Shaping a nanobody against UPF0235 protein TEU_07805

The nanobody in this run covers a patch of UPF0235 protein TEU_07805 made of short strands, parts of two helices and the tail of the chain. The surface mixes hydrophobic side chains, lysines and exposed backbone. All structures and outcomes here are computed, and none has been confirmed by experiment.

Target: MGAKFLKDTKDGALLLIYVQPKAKKNGIEGVDEWRGRLKVRIQAPPVEGKANREVVKFFSKMLGADVEIVGGETSREKTLLIRGLSAEEVRKKLGL

Starting nanobody: EVQLVESGGGLVQAGGSLRLSCVASGITISNAWLAWYRQPPGNERDWVATINNYGIGYADSVKGRFTVSRDNAKNTLYLQMNSLEPEDTATYYCWDMSDSIWGQGTLVTVSS

Predicted starting complex, target first:
């Protein structure tokens, strides 16, 4: 299935997410088909930097890869670069 | 509190089969994003399979031999491992993608 929120780049894969801060624990909420984003809950206050660090940590551990935010640093709509994995590899690890 | 407890490991001959179980409490697995990982002796943990309400993914090394499934009534995740090979020897862990707490794991040893 072609997911709008994942695409290949020369450096890895881009993953589009929508972040809900102030959660009791980190987790994937689901796929937001309308927004074309992976919806995630993040255990961090809505203070810039803290939520971003939790996002990077959560996805790096899950995917076994270096992750950086390359878009939307001050937005709930963020774009992640997943280095060293293809979009297909990321999709498989997410069970999509 | 979320708790995941793995079982079903043991010693098995190459070519054999085992079914691992992961009993969950503190979450309802029908809505969870769950995965199996394994750690071969002296190595890092490797991803094996993921299951959620959208689908299932497998690592290339186990595709066609391993099957992940769940029993919602028992709140239990399974890993059916067929055609086992010595390189499948590892401690197997289940993991909730929402939290970093791992169980103690269950050891699978595949002898040639």
């Amino acid at each position: 299935m072609g997911a709008k929120f994942l695409k290949d780049t020369k450096d890895g894969a881009l993953l589009l997410i929508y972040v809900q801060p102030k959660a009791k624990k980190n987790g994937i909420e689901g796929v937001d088909e309308w927004r074309g984003r992976l919806k995630v809950r993040i255990q961090a206050p809505p203070v810039e930097g803290k939520a971003n660090r939790e996002v990077v940590k959560f996805f790096s551990k899950m995917l076994g890869a270096d992750v950086e935010i390359v878009g939307g640093e001050t937005s709930r709509e963020k774009t992640l670069l997943i280095r060293g994995l293809s979009a297909e590899e990321v999709r498989k690890k997410l069970g999509l | 509190e979320v708790q995941l407890v793995e079982s079903g490991g043991g010693l098995v001959q190459a070519g054999g089969s085992l079914r691992l179980s992961c009993v969950a409490s503190g979450i309802t697995i029908s809505n969870a994003w769950l995965a199996w990982y394994r750690q071969p002796p002296g190595n890092e943990r490797d991803w094996v399979a993921t299951i959620n309400n959208y689908g299932i993914g497998y690592a290339d090394s186990v595709k066609g031999r391993f099957t992940v499934s769940r029993d919602n009534a028992k709140n239990t995740l399974y890993l059916q491992m067929n055609s086992l090979e010595p390189e499948d020897t590892a401690t197997y862990y289940c993991w909730d993608m929402s939290d970093s707490i791992w169980g103690q794991g269950t050891l699978v040893t595949v002898s040639s």

Numbering runs sequentially along each chain, with no antibody scheme. Residues belong to the nanobody unless marked as the target's. Each design is built on, and compared with, the working design, meaning the best so far.

1. What does Y54→F/G57→R/S98→D do? In CDR2, Y54 lies against target G30, V31 and L96 and hydrogen-bonds to V31's backbone, while G57 grazes target K92 and G95. In CDR3, S98 makes a backbone-to-backbone bond with target N26. Prediction: a large loss, so the starting design stays. No reliable binding mode emerges, leaving no contacts to show which change is responsible.

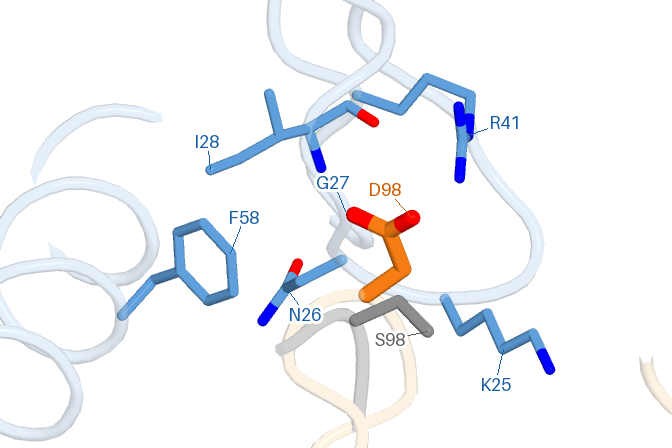
S98→D overlaid near target N26, I28 and R41, with the old side chain gray, the new one orange and target residues blue. Each close-up shows one of several predicted models, with close polar atoms joined by dashes; only those that persist from model to model count as bonds in the text.

2. How about A32→H/Y54→F/S98→N? A32, in CDR1, has no lasting contact, and Y54 and S98 sit as before. Prediction: the modelled interface improves, and this becomes the working design. H32 makes no steady contact either. F54 loses the hydroxyl and nestles against hydrophobic target M1, V31 and L96. N98 hydrogen-bonds to the backbone of target I28, and its own backbone bonds to target R41. Either site could supply the gain, and F54 evidently can work in different company.

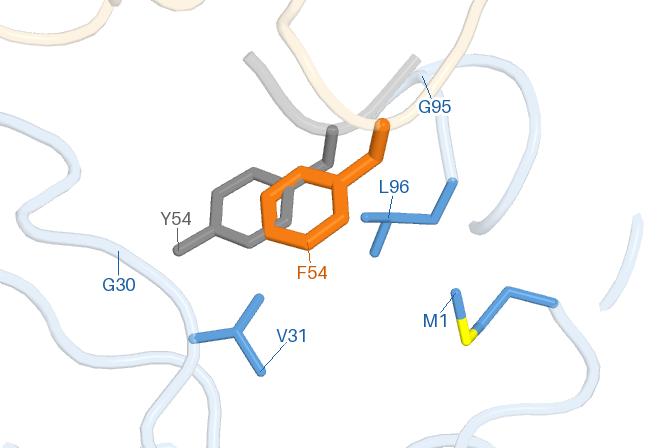
Y54→F beside target M1, V31 and L96.

3. Where does Y58→W/W95→P/I101→L lead? W95, in CDR3, rests on target F58 and M62. Y58 only brushes target K92, and I101 target K25. Prediction: the modelled interface deteriorates sharply. W58 remains peripheral, and neither P95 nor L101 holds a contact. Proline removes a broad ring and a backbone hydrogen-bond donor, which makes it the likeliest cause.

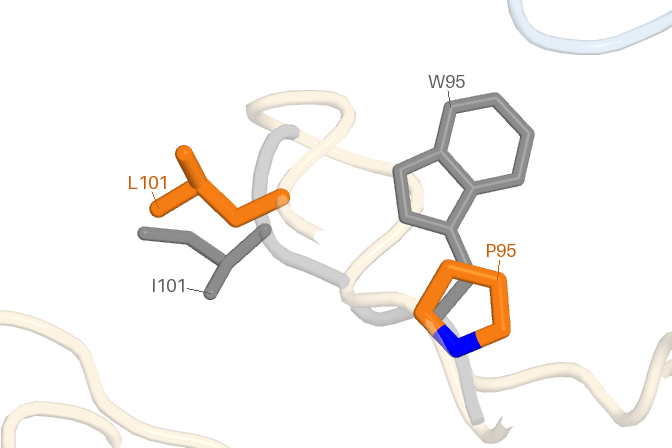
W95→P and I101→L overlaid, with no target residue near enough to draw.

4. What follows from W33→E/G57→L/Y58→G? W33, in CDR1, fills a hydrophobic patch of target I28, V31, L38, L94 and L96, whereas G57 and Y58 skim target K92. Prediction: much lower affinity, with no dependable placement of the nanobody. Burying a carboxylate among those side chains would be costly, though the other changes may contribute.

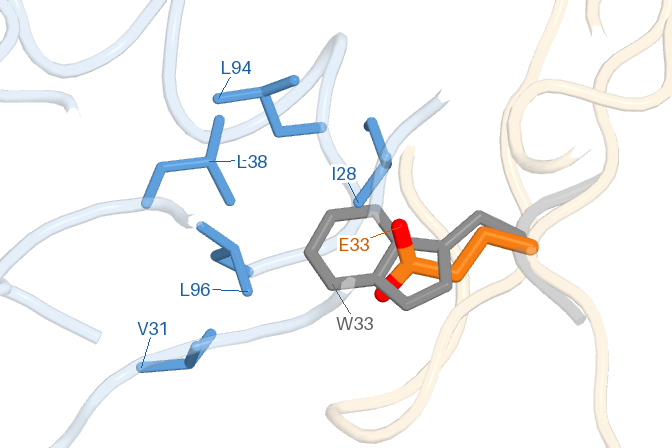
W33→E overlaid among target I28, V31, L38, L94 and L96.

5. And W33→H/Y58→F/I101→V? This puts a smaller ring in the same patch and trims two residues on the fringe of target K92 and K25. Prediction: a large loss. H33 keeps only target I28, F58 still grazes target K92, and V101 loses touch. Histidine is probably too small and polar to replace the indole.

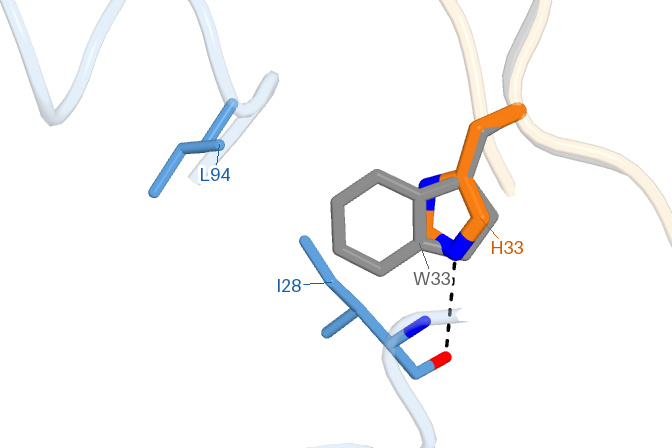
W33→H overlaid beside target I28 and L94.

6. What happens with W33→Y/W95→V/M97→V? The tryptophans cover the hydrophobic patch and target F58 and M62. M97, in CDR3, leans on target I28 and pairs with its backbone. Prediction: the modelled interface deteriorates greatly, and no credible complex forms. Shrinking three hydrophobic contacts together plausibly removes too much buried surface.

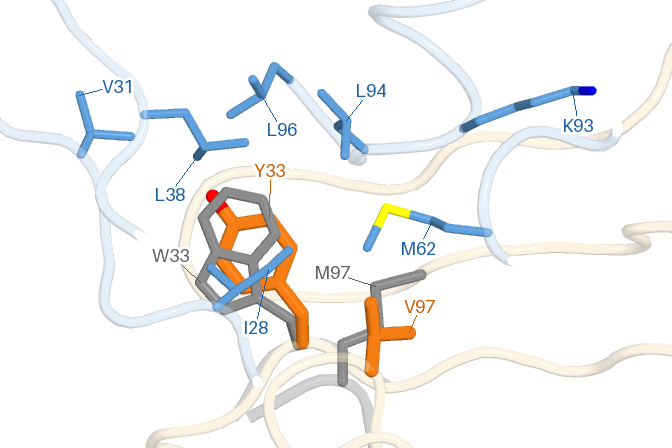
W33→Y and M97→V overlaid near target I28, M62, L94 and L96.

7. How does N52→V/F54→Y/N98→Y fare? N52, in CDR2, hydrogen-bonds to the backbone of target L94 and touches target G95. F54 meets target M1, V31 and L96, and N98 bonds to target I28 and R41. Prediction: far lower affinity, with no settled binding mode. Losing two amides that can bond to exposed backbone is one possible reason.

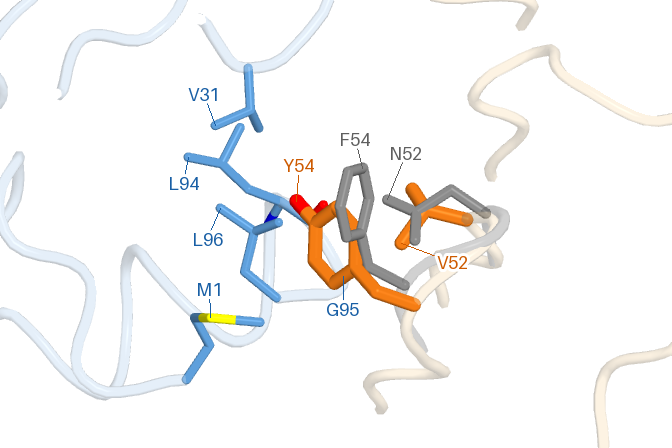
F54→Y and N52→V overlaid near target V31, L94, G95 and L96.

8. What does T50→A do alone? T50, in CDR2, hydrogen-bonds to the backbone of target K93 and sits against target K93 and G95. Prediction: a large loss. A50 only skims target K92 through G95, and new contacts from I56 and M97 fail to compensate. Threonine's hydroxyl and snug fit appear to secure the end of the target's helix.

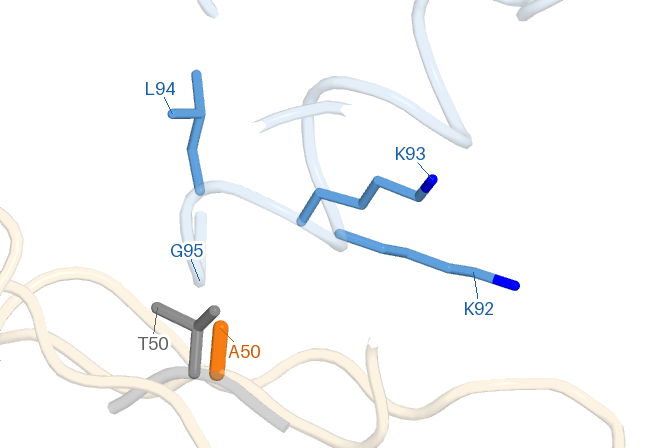
T50→A beside target K92, K93, L94 and G95.

9. What about S100→N alone? This CDR3 serine lightly touches target K25, N26 and F58. Prediction: affinity is higher, and the change is carried forward. N100 settles against target N26, and M97 regains a contact with target M62. The larger polar side chain probably fills a gap at the rim.

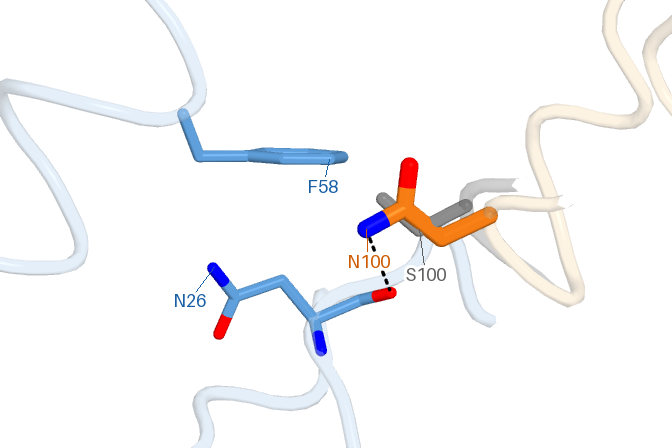
S100→N beside target N26 and F58.

10. What comes of N52→S/F54→Y/G57→P? N52 bonds to target L94, F54 covers target M1, V31 and L96, and G57 grazes target K92 and G95. Prediction: the modelled interface deteriorates. S52 bonds to target G95 instead, Y54 loses target M1, and P57 presses on target K92 and G95. G55 also loses its backbone bond to target G95, suggesting that CDR2 fits the tail less well.

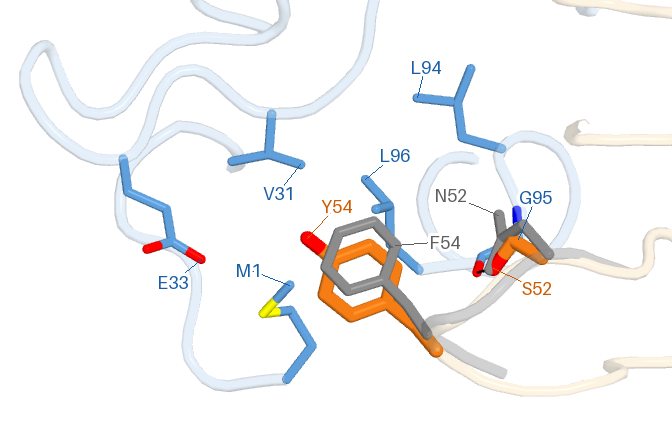
F54→Y and N52→S near target M1, V31, L94, G95 and L96.

11. How does W33→Y/F54→V/M97→L compare? W33 and F54 share target V31 and L96, while M97 spans target I28 and M62. Prediction: lower affinity. The nanobody shifts, taking Y33 to target M62 and K93, V54 to target I28 and L96, and L97 to target F58, K61 and M62. Y37 and T50 lose their hydrogen bonds to the target backbone. The original side chains may help fix the nanobody's position.

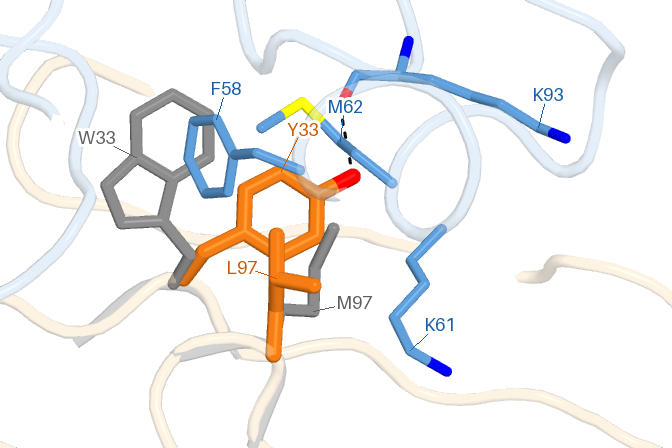
W33→Y and M97→L overlaid near target F58, K61, M62 and K93.

12. What is the effect of F54→L/G55→L/G57→S? F54 covers target M1, V31 and L96, G55 pairs with the backbone of target G95, and G57 lies lightly by target K92. Prediction: a large loss. L55 reaches target G95 and L96, and S57 bonds to the backbone of target K92, but L54 holds nothing steadily. Losing the ring, or the glycine's freedom to turn, could outweigh the additions.

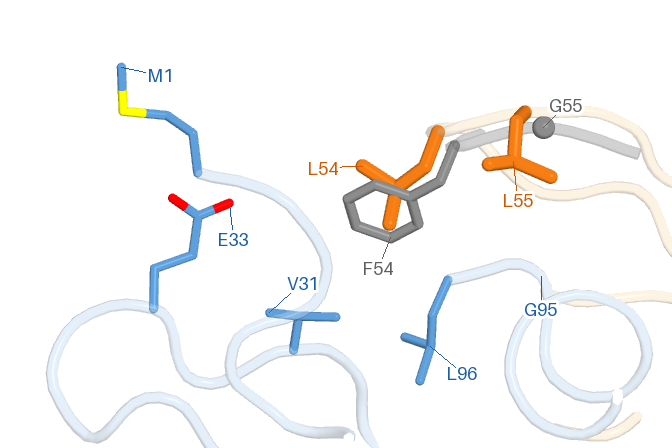
F54→L and G55→L near target M1, V31, G95 and L96.

13. What does I56→L/G57→R/W95→Y bring? I56 and G57 graze target G95, G57 also skims target K92, and W95 rests on target F58 and M62. Prediction: the modelled interface improves, giving a new working design. L56 has no steady contact, and Y95 keeps target M62. R57 forms a salt bridge with target E88, bonds to the backbone of target L96 and lies along target K92 and G95, despite the lysine's like charge. Arginine's reach is the likeliest source of the gain, though it is not isolated and did not rescue design 1.

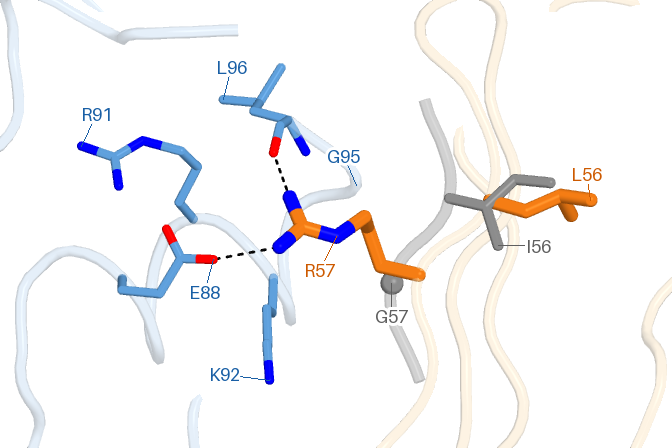
G57→R and I56→L near target E88, K92, G95 and L96.

14. How does M97→E play out? M97 pairs with the backbone of target I28 and nestles against target I28 and M62. Prediction: affinity is far lower, and no trustworthy complex emerges. With just one change, the likely reason is a charge forced between hydrophobic side chains.

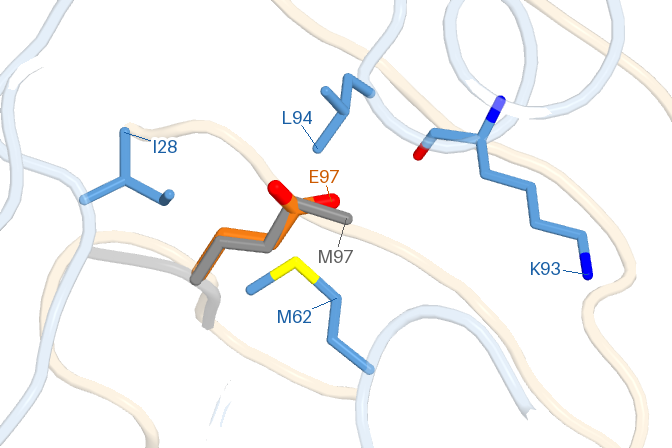
M97→E overlaid near target I28, M62 and L94.

15. What results from F54→V/R57→N/N98→Y? F54 covers target M1, V31 and L96, R57 pairs with target E88, and N98 bonds to target I28 and R41. Prediction: the modelled interface deteriorates. V54 retains only target L96. N57 bonds to the backbone of target K92 and L96 but has no salt bridge. Y98 lies against target E29 and R41 and gives up the bond to target I28. Any of these lost contacts could matter.

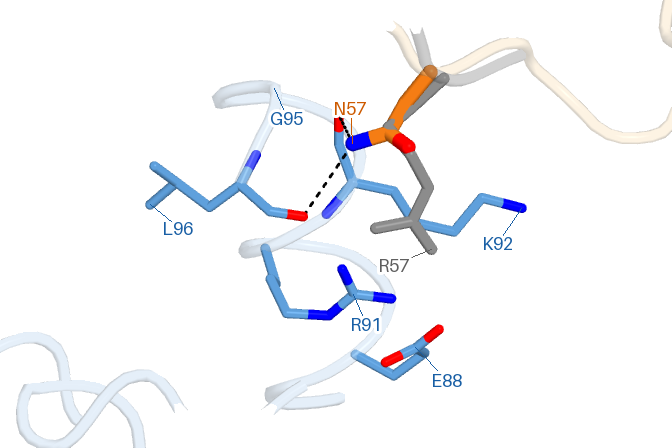
R57→N near target E88, K92, G95 and L96.

16. What do we get from T50→S/R57→D/N100→Q? T50 bonds to target K93, R57 bridges to target E88, and N100 touches target N26 and F58. Prediction: a large loss, with no convincing binding mode. Aspartate forfeits the salt bridge and may repel target E88, but the other changes cannot be cleared.

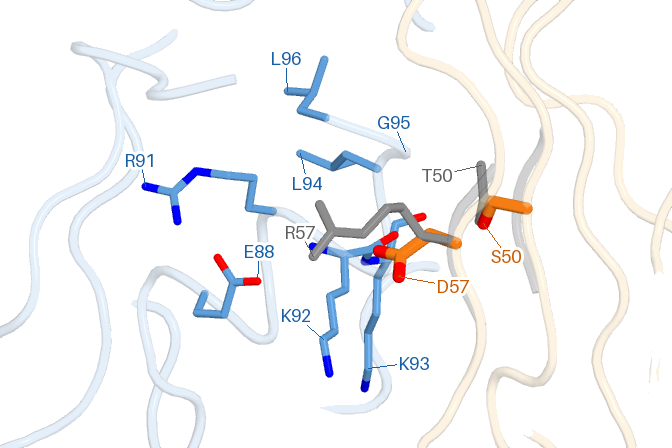
R57→D and T50→S overlaid near target E88, K92, K93 and G95.

Design 13 is the best overall, with a confidently modelled interface far better than the starting one. It carries A32→H/Y54→F/I56→L/G57→R/W95→Y/S98→N/S100→N.

Final nanobody: EVQLVESGGGLVQAGGSLRLSCVASGITISNHWLAWYRQPPGNERDWVATINNFGLRYADSVKGRFTVSRDNAKNTLYLQMNSLEPEDTATYYCYDMNDNIWGQGTLVTVSS

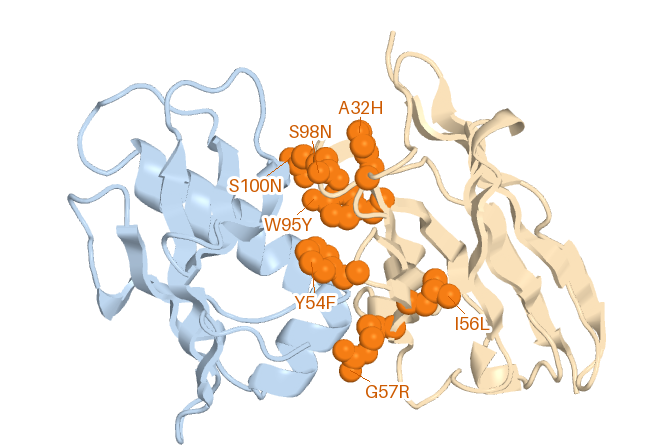
The final complex, with the target pale blue, the nanobody pale orange and changed side chains as orange spheres.

For this target, the predictions favor a hydrophobic center: W33 in the patch around target I28 and L94, F54 over target V31 and L96, M97 between target I28 and M62, and an aromatic ring at 95 against target M62. Around it, they favor polar groups that bond to the target's backbone, namely T50, N52 and N98. At the edges, they favor N100 by target N26 and a long, positive R57 reaching target E88. Framework residues Y37, W47 and D60, never varied, add contacts with target M62, K92 and K93.

The clearest things to avoid are an acid at 97 and alanine at 50, each a large predicted loss by itself. Smaller residues at 33, aliphatic ones at 54, proline or valine at 95 and aspartate at 57 also look unfavorable, though each was tried only alongside other changes.